# Swapping side chains in a minibinder against 8-oxo-dGTP diphosphatase

The target was 8-oxo-dGTP diphosphatase from Gammaproteobacteria.

Target sequence: MDLIRSVAWLHVENNKILCVRTKGKDKFYIPGGKIDQGENSTAALLREINEELGVTLDENSILPATTITAIAHDDSAGRDVEMQCFFAQYSGSISENSEIEEIKWVGSEFQEICAPAAQLAIEFLAQHHKIRI

Starting binder sequence: SEEARRLMDRLRREGVQNRRVREEVMAELRELIRRVKASGPDPEEARNLERLLEFLQYVYDIFFGN

Here is the predicted structure of the unmutated complex.
Amino acid sequence: MDLIRSVAWLHVENNKILCVRTKGKDKFYIPGGKIDQGENSTAALLREINEELGVTLDENSILPATTITAIAHDDSAGRDVEMQCFFAQYSGSISENSEIEEIKWVGSEFQEICAPAAQLAIEFLAQHHKIRI
Amino acid sequence: SEEARRLMDRLRREGVQNRRVREEVMAELRELIRRVKASGPDPEEARNLERLLEFLQYVYDIFFGN
């Protein structure tokens, strides 16, 4: 049972989704990360988004969006990732923090530049017409 | 705002994709906003609740989009 459990923040502005790319990596991801042992998904989401983007998610606003299973990009063991995606309000200014090299508002180019889990998350949003493809 | 928290918990418990529950939660939130404006001197509380309502409309449009 080799499944990576993670959380992600689905955030859309102007028909584009917020994505990030880690220093030294070639693909964009939905902002988020692995759930630590003993950590619930809400705590993991708040921690990861603050670390990566420097913003504070409003915990009371957090709502489940979808759960994505995909092949983990760059995982040498070939594990799948289970990515629990959430909508949330935030405060602060979004910026590249910690290990993030680039923030990008992604639209129709997602199939070329995003990792598999991010592609599925963007396809979820496209089915509901929030991102023009 | 404890009432807003209870409304959000109901939405989480009963399903964010449930159209009727979302519409009911949004209607109750609108009523809460009216009461806060009428009886509360703190306009920032009303603005925060209005931002929450706009956020819920945004999420609703994702699932039931126009």

All structures and changes in binding described here were predicted by computation, not measured.

## Binder Phe55 and the first helix

In the model, R5N/F55V/D61N rendered the binder far less sticky toward the target than the starting design. Binder Phe55, in the third helix, had rested against target Ser61, Leu63, Phe87, Ala88 and Gln89, whereas binder Arg5 and Asp61 had only grazed the target. The variant could not be placed reliably. Losing the aromatic ring was the likeliest cause, though the three swaps were not separated.

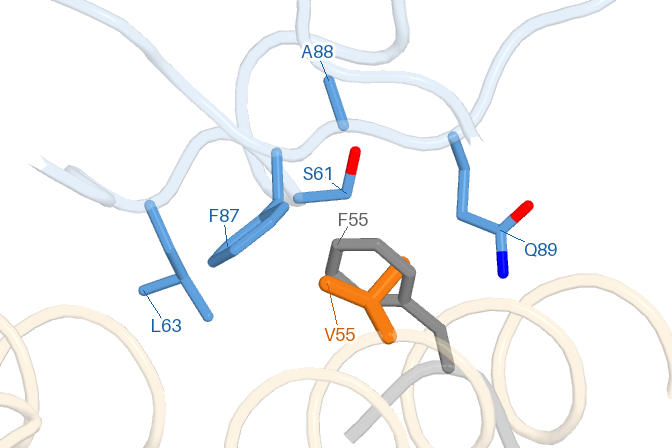
F55V is shown with the old side chain in gray, the new one in orange, and target Ser61, Leu63, Phe87, Ala88 and Gln89 in blue. Only one of the repeated predictions is pictured each time, with dashes for its possible hydrogen bonds; the text follows the consensus of the predictions, so the two can differ.

With A4L, the predicted association seemed to deteriorate. Binder Ala4, in the first helix, had made no lasting contact, while leucine reached target Asn60. Other contacts formed too, but binder Met8 left target Ser61, and binder Leu11 and Val16 left target Leu63. The gains apparently came at the expense of more useful hydrophobic packing.

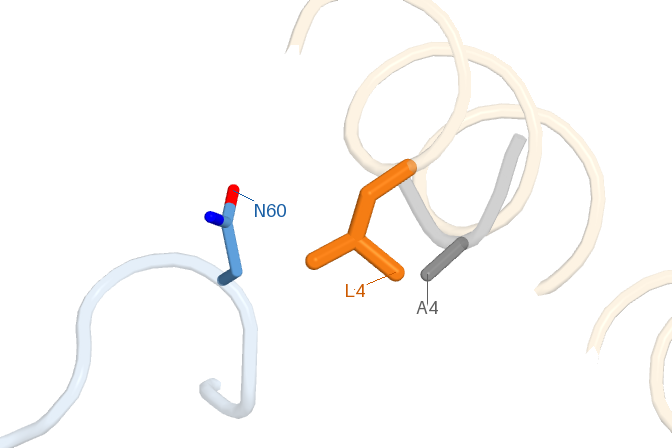
A4L is shown beside target Asn60.

The F55T variant was expected to bind more weakly than the starting design. Threonine still touched target Leu63 and Phe87, and it hydrogen-bonded to target Gln89 and the Ser61 backbone. However, the binder shifted, and its Arg12 lost hydrogen bonds to the target backbone at Asn60 and Ile62. The new polar bonds seemingly could not replace a broad ring.

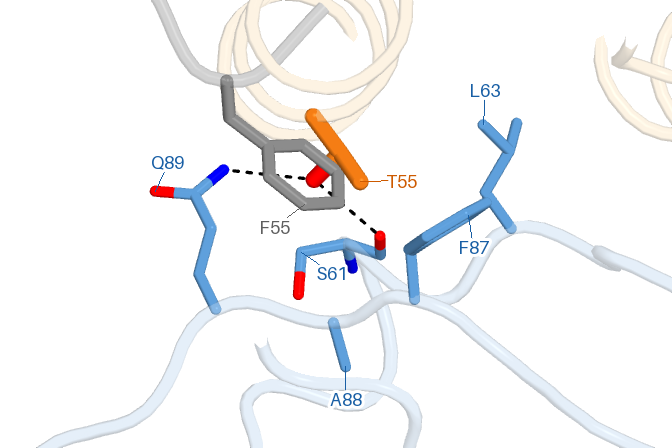
F55T is shown with target Ser61, Leu63, Phe87 and Gln89.

R51T/F55L left the modelled binder much less adherent. Binder Thr51 kept the backbone hydrogen bond to target Gln89 and also leaned on that residue, but binder Leu55 no longer met target Leu63 or Phe87. Uncovering this hydrophobic pair probably contributed to the decline.

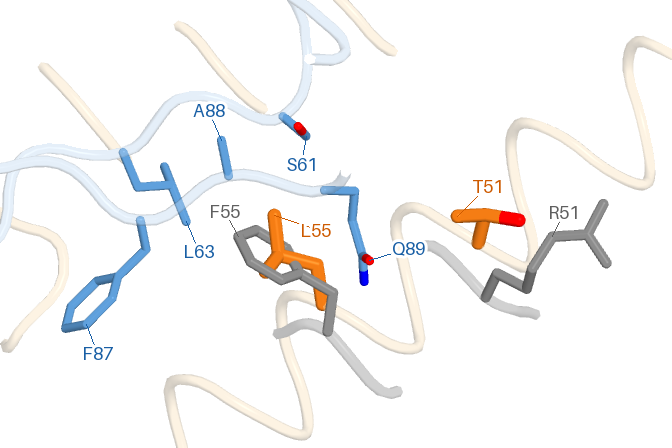
R51T/F55L is shown with target Leu63, Phe87 and Gln89.

With R5K/L11K/F63Q, the computed association deteriorated sharply, and no dependable pose emerged. Binder Leu11 had covered target Leu63, and binder Phe63 had lain against target Phe87 and Phe124. Charged lysine and polar glutamine presumably suited those greasy partners poorly, although no single swap could be blamed.

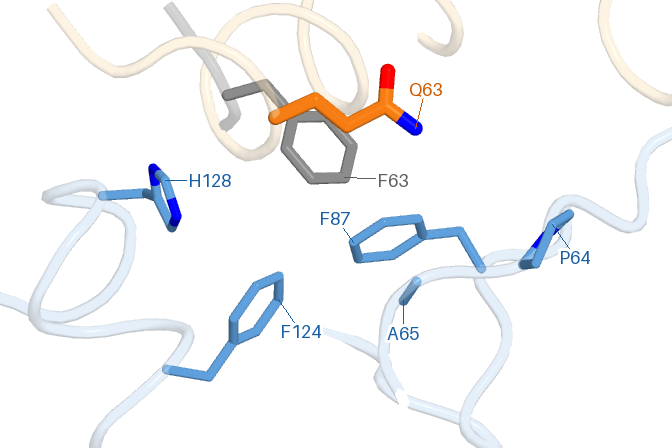
F63Q is shown with target Phe87, Phe124 and His128.

## The binder's periphery and the contacts around target Ser61

The V21A/N48D variant was predicted to bind more strongly than the starting design, and it became the best design so far. Neither binder position, in the second and third helices respectively, held a steady target contact before or after. Elsewhere, binder Leu52 settled onto target Ser61, and binder Val16 left target Pro64. These contacts did not clearly explain the gain, which may have been indirect.

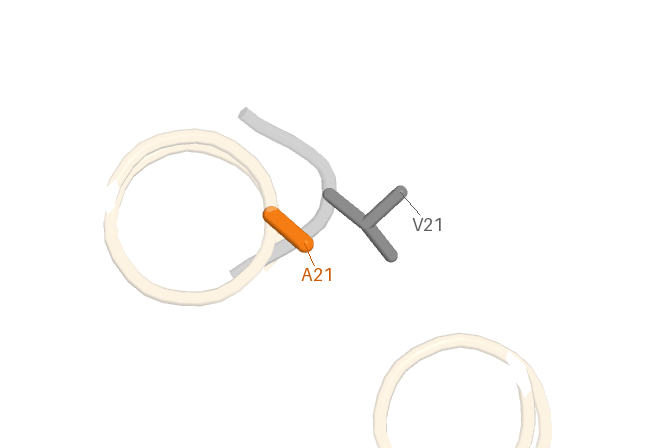
V21A is shown with no target residue near enough to draw.

Added to that design, L52F/L56F/F63A made the binder far less sticky in the prediction, leaving its placement uncertain. Binder Leu52 had sat on target Ser61, Leu56 had brushed target Leu63, and Phe63 had met target Phe87. The two added rings may have crowded the third helix, or removing the existing one may have left a gap.

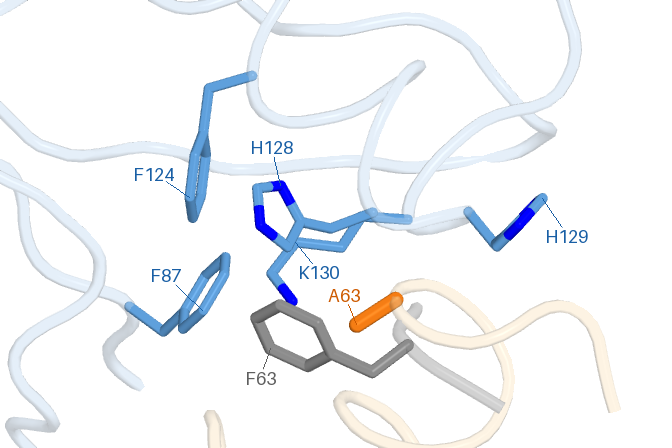
F63A is shown with target Phe87, Phe124 and His129.

With M8S/R12S, the modelled association fell off steeply, and no convincing complex formed. Binder Met8 had spanned target Ser61 and Leu63, while binder Arg12 had hydrogen-bonded to the backbone of target Asn60 and Ile62. Serine was probably too short for either job.

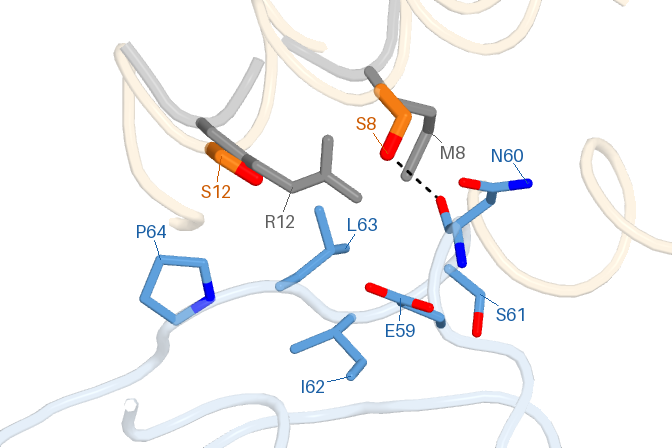
M8S/R12S is shown with target Asn60, Ser61, Ile62 and Leu63.

## Along the binder's third helix

The I62T variant was expected to bind more tightly than the best design so far, and it was carried forward. Binder Ile62 had contacted target Phe87 and His129, whereas the smaller threonine met target Val12. Binder Phe63 gained target Val12 and Leu125, and binder Phe64 gained target Phe87, although binder Phe55 lost target Leu63 and binder Tyr58 stopped packing against target Val12. The benefit plausibly came from the neighboring rings rearranging.

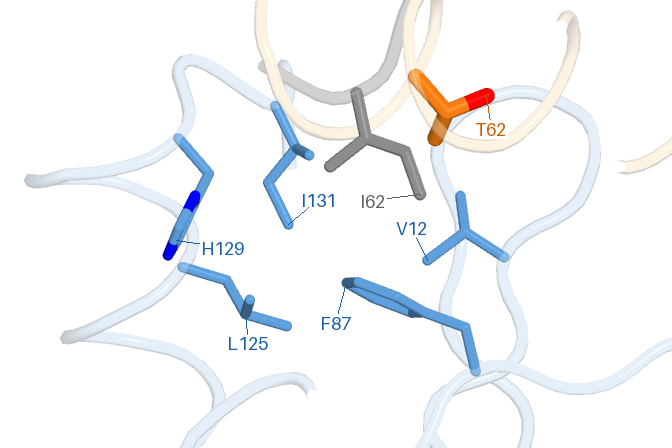
I62T is shown with target Val12, Phe87, Leu125 and His129.

R12S/L52E/F55I rendered the binder much less sticky in the model, with no trustworthy pose. The swaps removed the arginine that bonded to the target backbone, put a charge where binder Leu52 had met target Ser61, and took away the ring beside target Phe87. Any of these could have hurt.

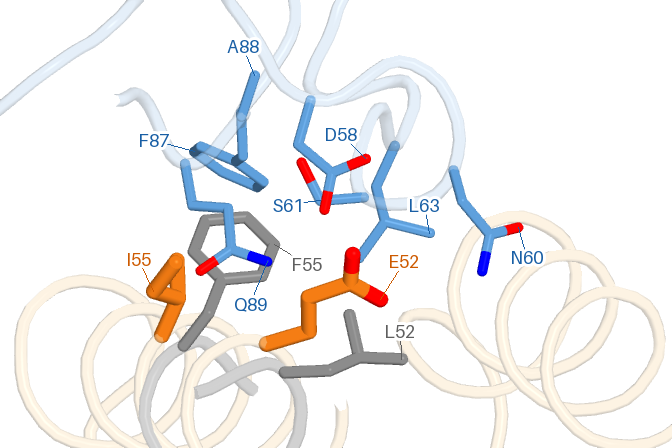
L52E/F55I is shown near target Ser61, Leu63 and Phe87, with the variant laid onto the earlier design's pose.

With F64T, the predicted association worsened greatly. Binder Phe64 had rested on target Phe87 and His129, but threonine found no steady partner. Binder Thr62 and Phe63 also lost their recently gained contacts, despite new ones forming with target Gln89 and Lys130. In this design, the ring seemed to support the packing of the whole helix end.

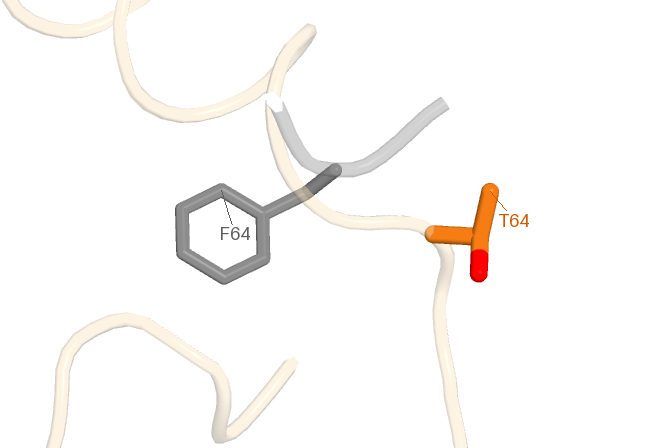
F64T is shown with the old binder laid onto the new pose and no target residue near enough to draw.

The F55L variant was predicted to bind far more weakly than the best design so far. Binder Phe55 had touched target Ser61, Phe87, Ala88 and Gln89, and with leucine the binder found no reliable position. This lone swap suggested that hydrophobicity was not enough, and that the ring's reach and flat shape mattered.

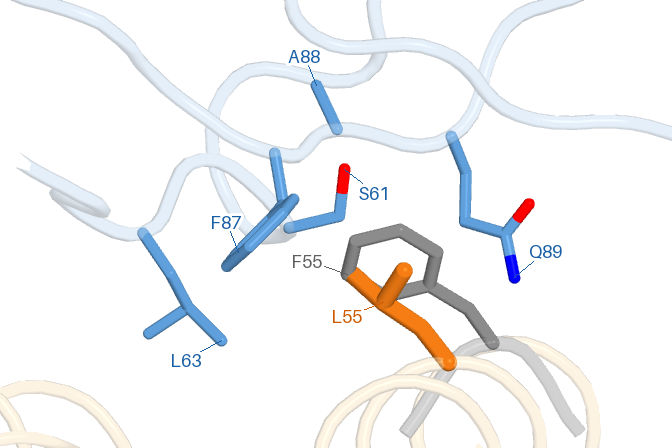
F55L is shown with target Ser61, Phe87, Ala88 and Gln89.

Y58S loosened the binder's computed hold on the target. Binder Tyr58 had hydrogen-bonded to the backbone of target Val12, in a strand, while serine made no lasting contact. Both side chains carry a hydroxyl, but serine's presumably fell short. A backbone hydrogen bond regained between binder Arg51 and target Gln89 did not compensate.

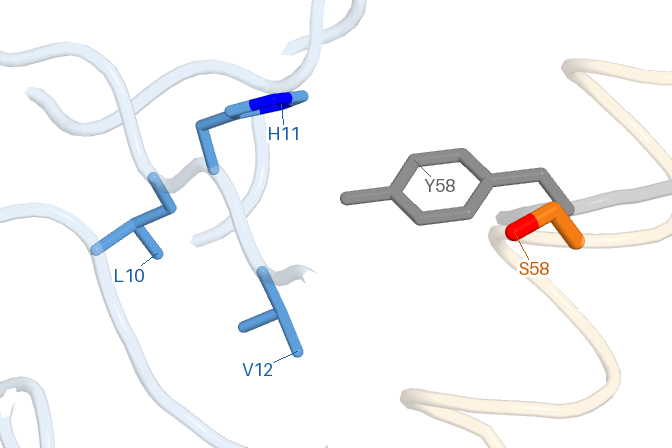
Y58S is shown with target Leu10, His11 and Val12.

With R22M/P41I/T62I, the modelled association seemed to improve, giving a new best design so far. Binder positions 22, in the second helix, and 41, in a loop, had no steady target contact before or after. The restored Ile62 traded target Val12 for target Phe87 and Ile131. Binder Tyr58 regained packing against target Val12 as binder Phe63 lost it, and binder Phe64 left target Phe87. Since threonine had earlier beaten isoleucine, the reversal could not take the credit alone, and the other swaps may have acted through the binder's fold.

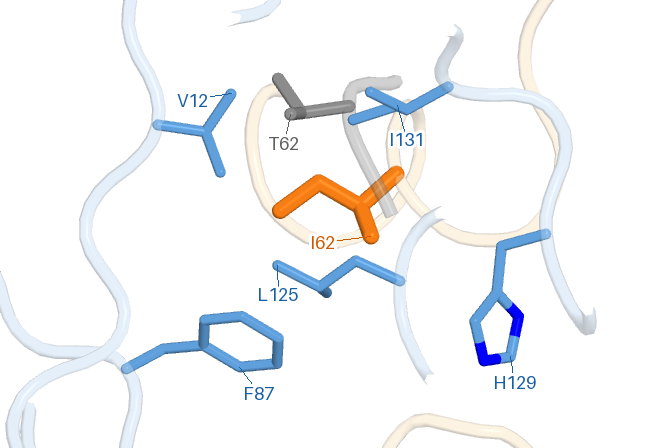
T62I is shown with target Val12, Phe87 and Ile131.

## Binder Arg12 and the target backbone

The R12L variant was expected to show weaker binding than that design. Leucine lay against target Leu63 and Pro64, but its side chain could not make arginine's hydrogen bonds to the backbone of target Asn60 and Ile62. The added packing was apparently a poor exchange.

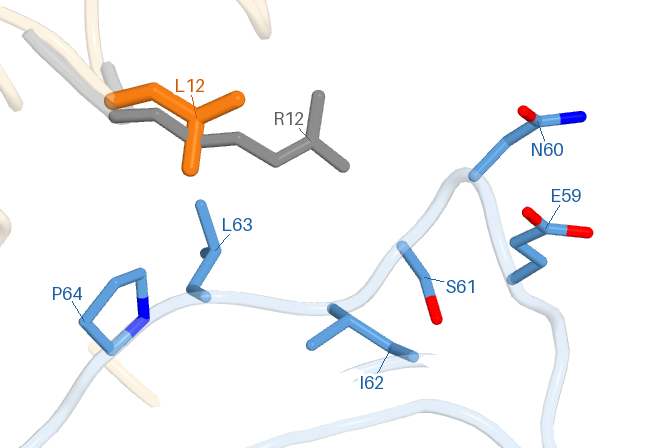
R12L is shown with target Asn60, Ile62, Leu63 and Pro64.

R12K/F63S made the binder less sticky in the prediction. Binder Lys12 only skimmed the stretch that arginine had bonded to, hinting that positive charge alone was insufficient. Binder Ser63 just brushed target His128, whereas phenylalanine had covered target Phe87, Phe124 and His129. Either loss could have outweighed the new contacts of binder Val59 with target Leu63 and binder Ile62 with target Val12.

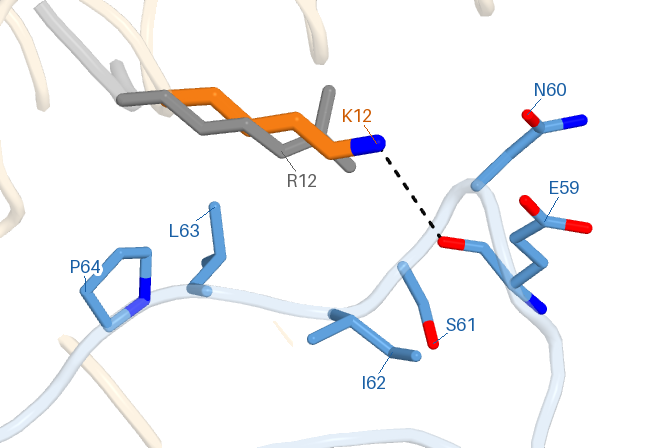
R12K is shown with target Glu59, Asn60, Ile62 and Leu63.

## The whole interface

The best design overall carried V21A/R22M/P41I/N48D, with position 62 back at isoleucine. It had a confidently modelled interface and was predicted to bind far better than the start, although none of its four changed residues steadily touched the target.

Final binder sequence: SEEARRLMDRLRREGVQNRRAMEEVMAELRELIRRVKASGIDPEEARDLERLLEFLQYVYDIFFGN

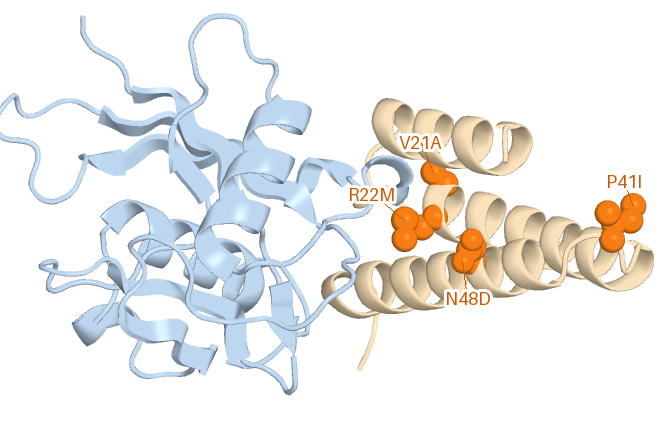
The final complex is shown with the target in pale blue, the binder in pale orange, and side chains differing from the start as orange spheres.

The predictions favored a binder that covered target Leu63 and Phe87 with hydrophobic side chains and hydrogen-bonded to the nearby target backbone. Single swaps supported three binder residues most clearly: aromatic Phe55 on that patch, Arg12 reaching target Asn60 and Ile62, and Tyr58 reaching target Val12. Binder Met8, Leu11, Leu52 and Phe63 supplied further packing, though they were changed only in combinations. Binder position 62 accepted isoleucine or threonine depending on context, and Phe64 mattered at least alongside Thr62. The predictions disfavored shrinking the aromatic residues, replacing Arg12, enlarging Ala4 to leucine, and combinations that put polar side chains at binder positions 8, 11, 52 or 63.